The target is a DUF6262 family protein from Priestia endophytica.

Target sequence: MTKYNRREQLQAVHRARRADTKQKIEAAIQQLIQSSQSINFNSVSKEAGISKATLYNTPQLRKQVETLRQQ

Starting binder: SESAAAELRRRARRVKSSLRSLRRSVRFYKRQLAAGKVTKQLLFHIKAEAKDAQDEIANARKVSPELVAQAQAVYDEFERLRRQYEAALS

Backbone model:
Amino acid sequence: MTKYNRREQLQAVHRARRADTKQKIEAAIQQLIQSSQSINFNSVSKEAGISKATLYNTPQLRKQVETLRQQ
Amino acid sequence: SESAAAELRRRARRVKSSLRSLRRSVRFYKRQLAAGKVTKQLLFHIKAEAKDAQDEIANARKVSPELVAQAQAVYDEFERLRRQYEAALS
């Protein structure tokens, strides 16, 4: 029996990348709070070291930024 | 004094860096408009980045009138793009 499933391998890589991106965004938000900086798409993407496109294409995290911005 | 001056320099660098990022976006949206690649998703992003530029206007007020003028110019660019995208989508 083969121990490989290419679809499962690709899905695992994608899950790891999404988790890494989420961790970067969450860390960036905390750093912006600590330094009393504005929380918005530009500042979060810059602080997290990710592109704005990546942030826009991550709906849960995009909504999180939108929510924090309104506070 | 020296701490206050260092704070102002840090704020200035932060605003300038943010404005460079926003200007790159302006150039991207202009290229999409010229290529006829206008979408409602891009219009949504333009509106969001205009709000980001407003934040930089507020941040720039803590630094200098020159930076306020620069941030205002970027905001005006996003508002011009918004109008152009809305017209193209109508």
């Amino acid at each position: 029996m083969t121990k490989y499933n290419r679809r499962e391998q690709l899905q695992a890589v994608h899950r790891a990348r999404r988790a890494d991106t989420k961790q970067k965004i969450e860390a960036a938000i905390q750093q912006l709070i600590q330094s009393s900086q504005s929380i918005n798409f530009n500042s979060v993407s810059k602080e997290a070291g990710i592109s704005k496109a990546t942030l826009y294409n991550t709906p849960q995290l995009r909504k999180q930024v939108e929510t924090l911005r309104q506070q | 004094s020296e701490s206050a001056a260092a704070e102002l320099r840090r704020r200035a660098r932060r605003v300038k860096s943010s404005l460079r990022s926003l200007r790159r976006s302006v150039r991207f949206y202009k290229r999409q408009l010229a290529a006829g690649k206008v979408t409602k998703q891009l219009l949504f992003h333009i509106k969001a980045e205009a709000k980001d530029a407003q934040d930089e206007i507020a941040n720039a007020r803590k630094v200098s009138p020159e930076l306020v003028a620069q941030a205002q110019a970027v905001y005006d660019e996003f508002e011009r793009l918004r109008r152009q995208y809305e017209a193209a989508l109508s």

All structures and binding outcomes here are computer predictions, not measurements.

## Trial 1: position 55

If we swap in p.Asp55Asn on helix 2, does the binder hold the target differently?

Result: Yes, it is predicted to lose hold. The binder's Asp55 rests against target Ser38 and hydrogen-bonds to Asn40, while the variant cannot be placed reliably. Asparagine has nearly the same shape but is neutral, so the negative charge may matter. The starting design remains the reference, the best so far.

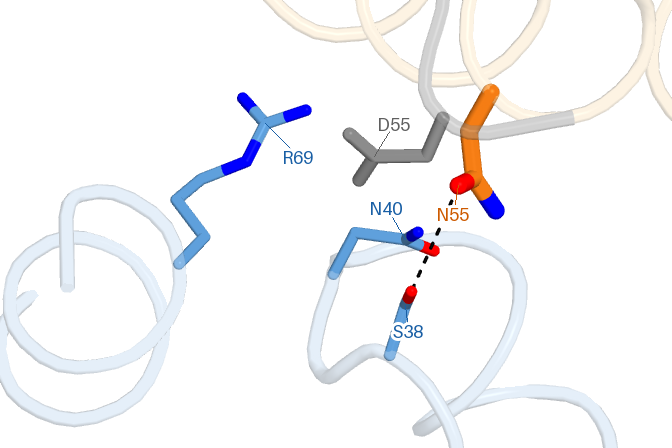
p.Asp55Asn near target Ser38, Asn40 and Arg69, with the old side chain gray, the new one orange and target residues blue. The close-ups each come from a single predicted structure, whose polar contacts are dashed; the text follows the consensus of the predictions, so the two can differ.

## Trial 2: position 21

p.Ser21Arg, on helix 1: keep or toss?

Result: Toss; predicted binding worsens. The binder's small Ser21 hydrogen-bonds to target Asn42 and Lys52. No dependable pose emerges with arginine, which may be too bulky here and brings positive charge toward the lysine.

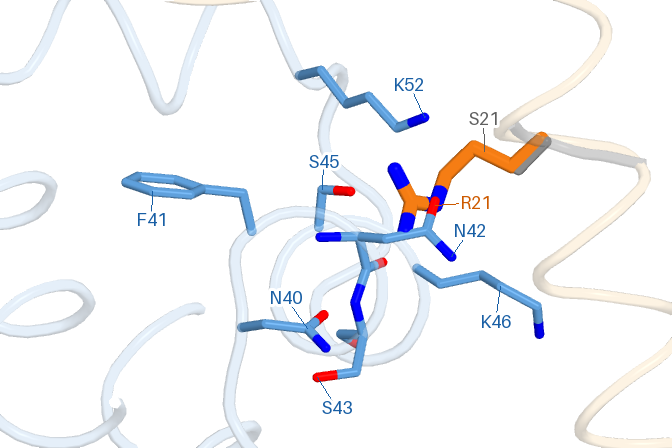
p.Ser21Arg laid onto the reference pose, near target Asn42, Lys46 and Lys52.

## Trial 3: position 49

What is the call on p.Glu49Ser, in helix 2: keep, cut or indifferent?

Result: Cut; modelled binding weakens. The binder's Glu49 lies against target Lys52 and forms a salt bridge with it. Serine is short and uncharged, so losing that pairing may explain why the variant's placement is uncertain.

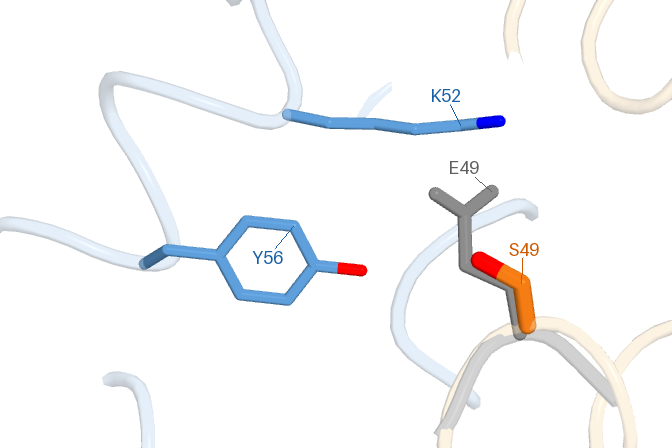
p.Glu49Ser laid onto the reference pose, near target Lys52 and Tyr56.

## Trial 4: position 55

Does p.Asp55Ser alter the binder's grip?

Result: Yes, the predicted grip loosens. Serine can form hydrogen bonds, yet no trustworthy pose replaces aspartate's contacts with target Ser38 and Asn40. Both neutral substitutes fall short, suggesting that polarity alone is not enough.

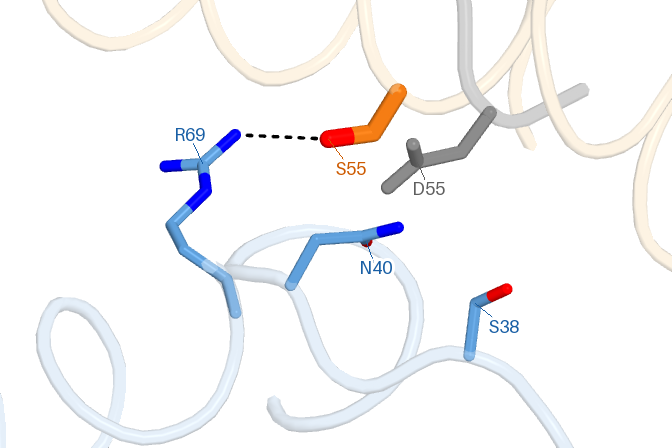
p.Asp55Ser near target Ser38, Asn40 and Arg69.

## Trial 5: position 45

p.His45Thr, on helix 2: keep or toss?

Result: Keep; predicted binding improves. Threonine sits against target Tyr56, as histidine does, and the binder's neighbouring Phe44 gains contact with target Arg62. The benefit may therefore be indirect, through a small adjustment in how the helix lies. This variant becomes the reference.

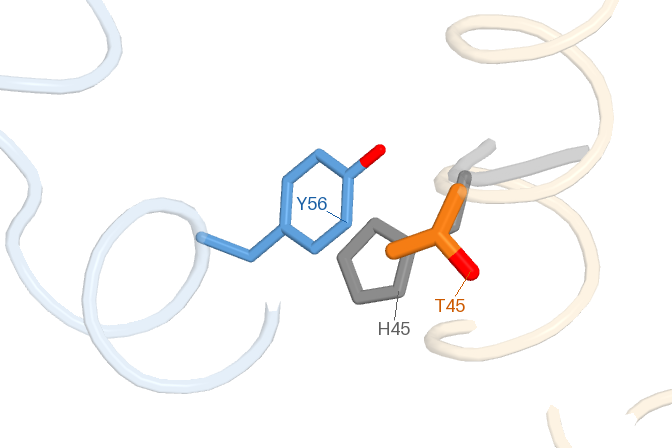
p.His45Thr beside target Tyr56.

## Trial 6: position 52

Keep, cut or indifferent on p.Asp52Gln, in helix 2?

Result: Cut; predicted binding drops sharply. The binder's Asp52 nestles against target Asn40 and Asn42, hydrogen-bonds to the backbone of Phe41 and Asn42, and forms a salt bridge with Arg69. Longer, neutral glutamine probably cannot reproduce this network, and the variant has no reliable placement.

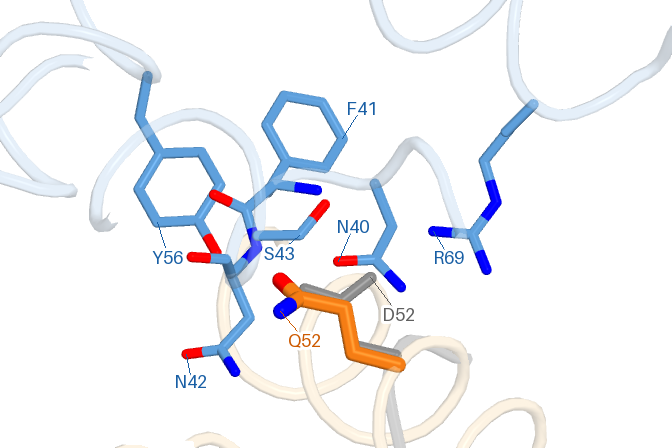
p.Asp52Gln laid onto the reference pose, near target Asn40, Phe41, Asn42 and Arg69.

## Trial 7: position 51

With p.Lys51Asp on helix 2, does the binder hold on differently?

Result: Yes, its modelled hold is far weaker. The binder's Lys51 only grazes target Arg69. An acid might seem a better partner for arginine, but the pose becomes uncertain. So faint a contact does not explain the loss.

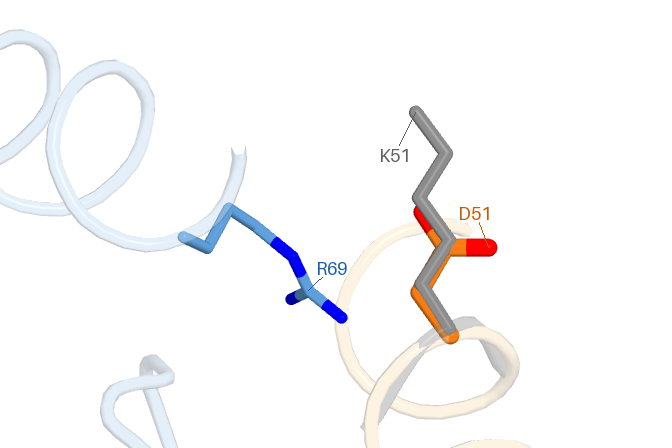
p.Lys51Asp laid onto the reference pose, near target Arg69.

## Trial 8: position 52

p.Asp52Ser: keep or toss?

Result: Toss; expected binding is much worse. Serine lacks the charge with which the binder's aspartate pairs with target Arg69, and it may not reach the backbone of Phe41 and Asn42. No credible pose is found, so a smaller polar residue appears no remedy.

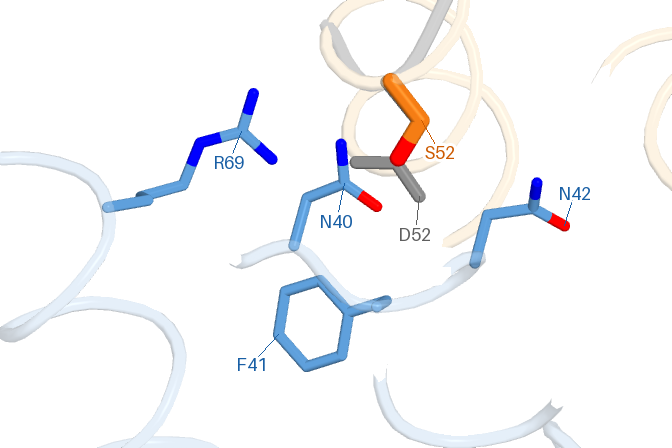
p.Asp52Ser laid onto the reference pose, near target Asn40, Phe41, Asn42 and Arg69.

## Trial 9: position 14

What is the call on p.Arg14Gln, in helix 1?

Result: Indifferent; predicted binding is about level. Both binder side chains lean on Gln37, in a target loop, which suggests that this contact needs no positive charge. The reference retains Arg14.

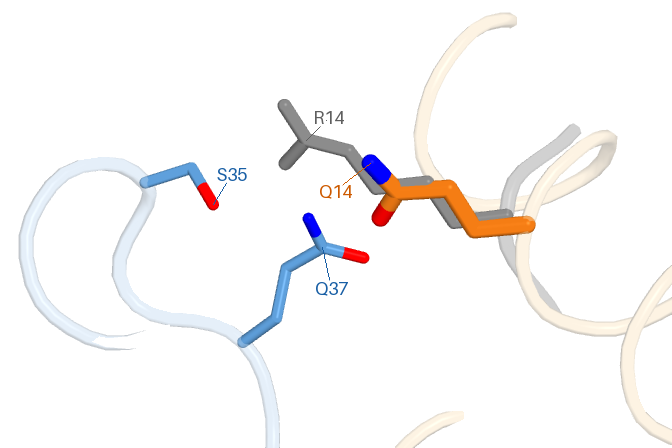
p.Arg14Gln near target Ser35 and Gln37.

## Trial 10: position 14

If we swap in p.Arg14Val, does the hold change?

Result: Yes, it is predicted to weaken greatly. The binder's arginine reaches target Gln37, whereas the valine variant cannot be positioned with confidence. Valine may be too short to cover that residue.

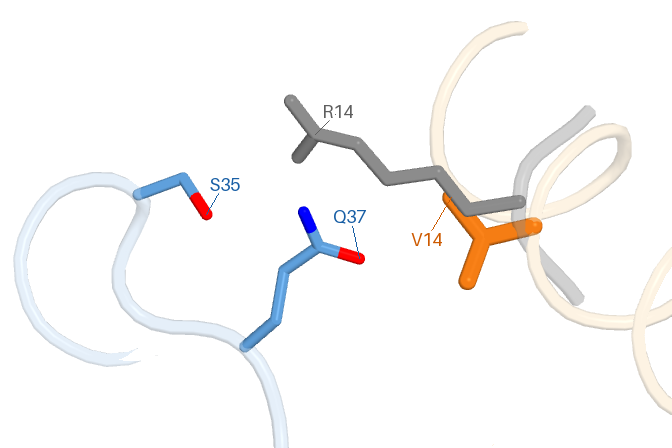
p.Arg14Val near target Ser35 and Gln37.

## Trial 11: position 45

p.Thr45Arg: keep or toss?

Result: Keep; predicted binding improves greatly. Arginine preserves threonine's contact with target Tyr56 and extends to Ala53, while the binder's Phe44 now meets Tyr56 too. The long side chain probably helps by covering more of this target helix, since no salt bridge appears. This is the new reference.

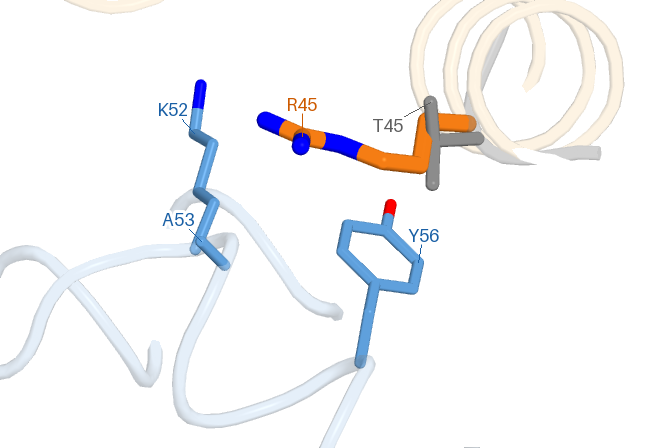
p.Thr45Arg near target Lys52, Ala53 and Tyr56.

## Trial 12: position 52

Keep, cut or indifferent on p.Asp52Phe?

Result: Cut; computed binding falls steeply. A phenyl ring can supply neither aspartate's hydrogen bond to the target's Asn42 backbone nor its salt bridge with Arg69, and the pose is unreliable. Glutamine, serine and phenylalanine all lose heavily, pointing to a need for a compact acid.

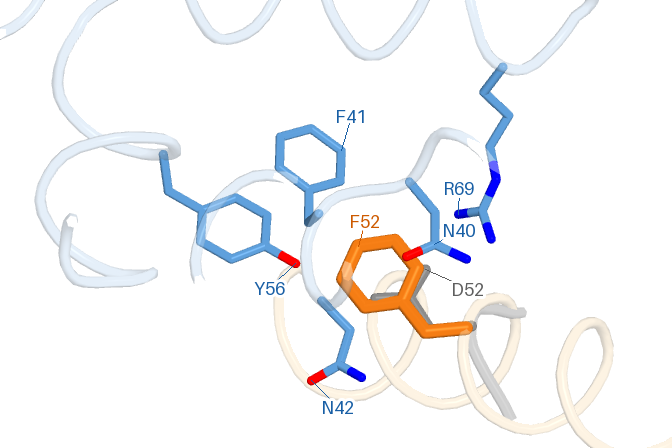
p.Asp52Phe laid onto the reference pose, near target Asn40, Asn42 and Arg69.

## Trial 13: position 22

Does p.Leu22Ile, on helix 1, affect the binder's hold?

Result: Yes, the predicted hold weakens. Both isomers touch target Asn42, but the binder's Ser18 loses its backbone hydrogen bond to that residue. Binder Lys51 settles against target Arg69, apparently without compensating. Isoleucine branches closer to the backbone, which may disturb the local fit.

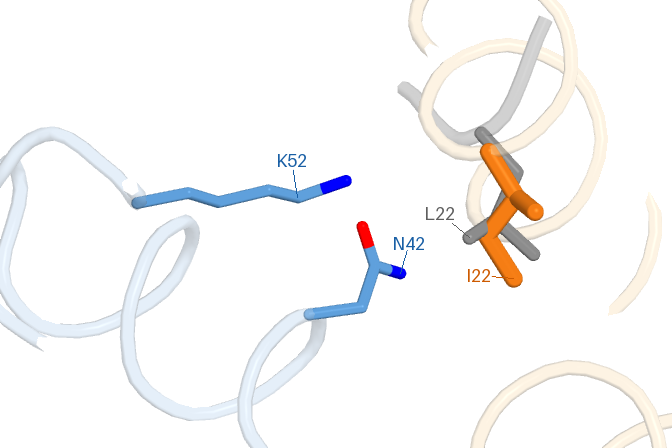
p.Leu22Ile near target Asn42 and Lys52.

## Trial 14: position 14

p.Arg14Ile: keep or toss?

Result: Keep; modelled binding improves. Isoleucine maintains arginine's contact with target Gln37, and the binder's Arg10 gains a hydrogen bond to the backbone of target Ser35. Isoleucine's extra carbon may provide reach that valine lacks, though the contacts do not fully explain so wide a gap. The reference now carries Ile14 and Arg45.

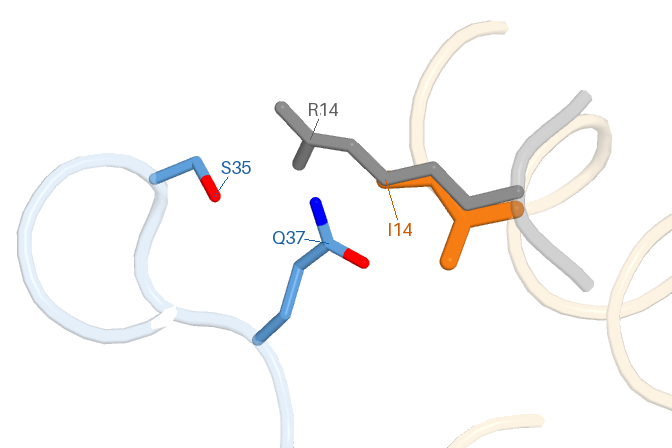
p.Arg14Ile near target Ser35 and Gln37.

## Trial 15: position 49

What is the call on p.Glu49Gly?

Result: Cut; predicted binding is far worse. The binder's salt bridge with target Lys52 disappears, glycine makes no consistent contact, and the binder adopts a different pose. As with serine, the missing acid is a likely cause, and glycine may also loosen the helix.

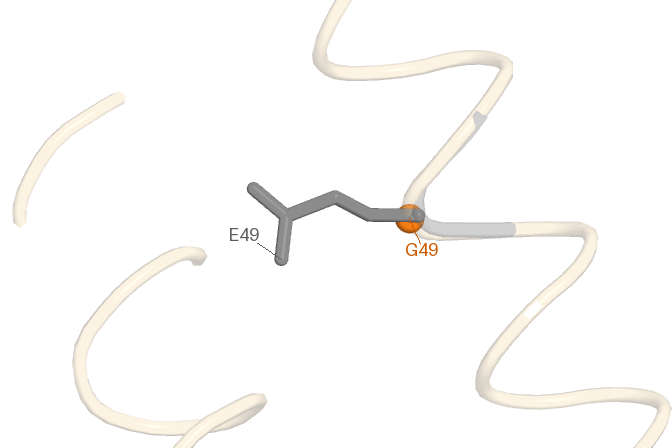
p.Glu49Gly with the old binder laid onto the new pose, where no target residue is close enough to be drawn.

## Trial 16: position 45

If we swap in p.Arg45Asn, does the binder hold on differently?

Result: Yes, it is predicted to lose much of its hold. Asparagine still touches target Tyr56 but gives up Ala53, and the binder's Phe44 loses Tyr56. Binder Asp52 regains a hydrogen bond to the target's Phe41 backbone, which seems too little to make up for the lost coverage.

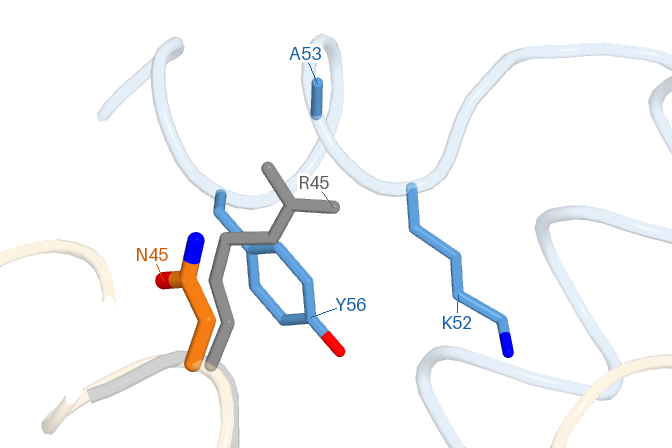
p.Arg45Asn near target Lys52, Ala53 and Tyr56.

## Trial 17: position 51

p.Lys51Tyr: keep or toss?

Result: Toss; expected binding declines steeply. Tyrosine could in principle stack against target Arg69, which the binder's lysine merely brushes, but no reliable pose results. Both substitutes remove a positive charge, which might matter within the binder itself; the contacts leave the cause open.

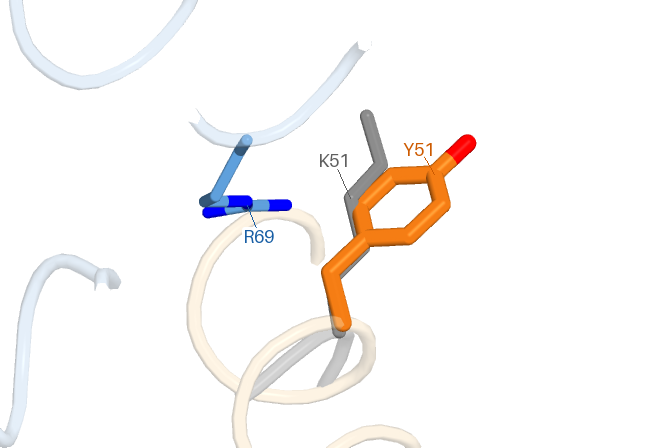
p.Lys51Tyr near target Arg69.

## Trial 18: position 56

Keep, cut or indifferent on p.Glu56Arg, in helix 2?

Result: Cut; predicted binding is much weaker, and the placement is uncertain. The binder's Glu56 has no lasting target contact, so no lost interaction explains this. Reversing its charge may make the acidic stretch around binder Asp52 and Asp55 less attractive to a positively charged target surface.

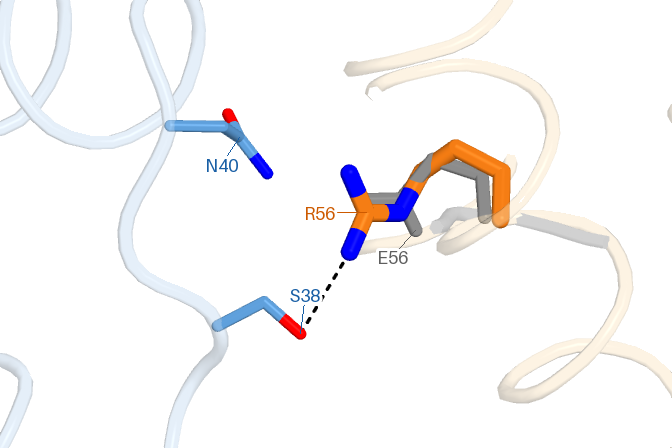
p.Glu56Arg near target Ser38 and Asn40.

## What the target wants

The best design overall carries p.Arg14Ile and p.His45Arg. It is predicted to bind far better than the start, with a confidently modelled interface.

Final binder: SESAAAELRRRARIVKSSLRSLRRSVRFYKRQLAAGKVTKQLLFRIKAEAKDAQDEIANARKVSPELVAQAQAVYDEFERLRRQYEAALS

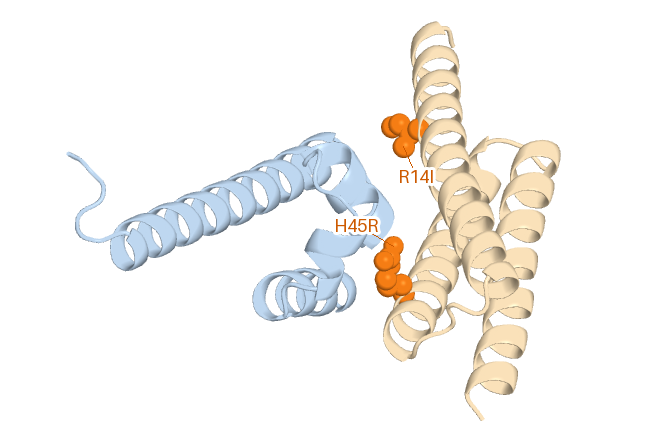
The whole final complex, with the target pale blue, the binder pale orange and side chains that differ from the start as orange spheres.

On binder helix 2, the predictions favor acids facing the target's basic residues. Glu49 pairs with target Lys52, while Asp52 and Asp55 pair with target Arg69 and hydrogen-bond to the Asn42 backbone and Asn40, respectively. They also favor a long arginine at binder position 45, covering target Ala53 and Tyr56 alongside binder Phe44.

On helix 1, they favor isoleucine at 14 against target Gln37, a small hydrogen-bonding serine at 21 between target Asn42 and Lys52, and leucine at 22 against Asn42.

They argue against neutralizing the interface acids, enlarging Ser21, or placing valine at 14, isoleucine at 22 or asparagine at 45. Binder Lys51 and Glu56 also appear best retained, even though they make little or no contact with the target.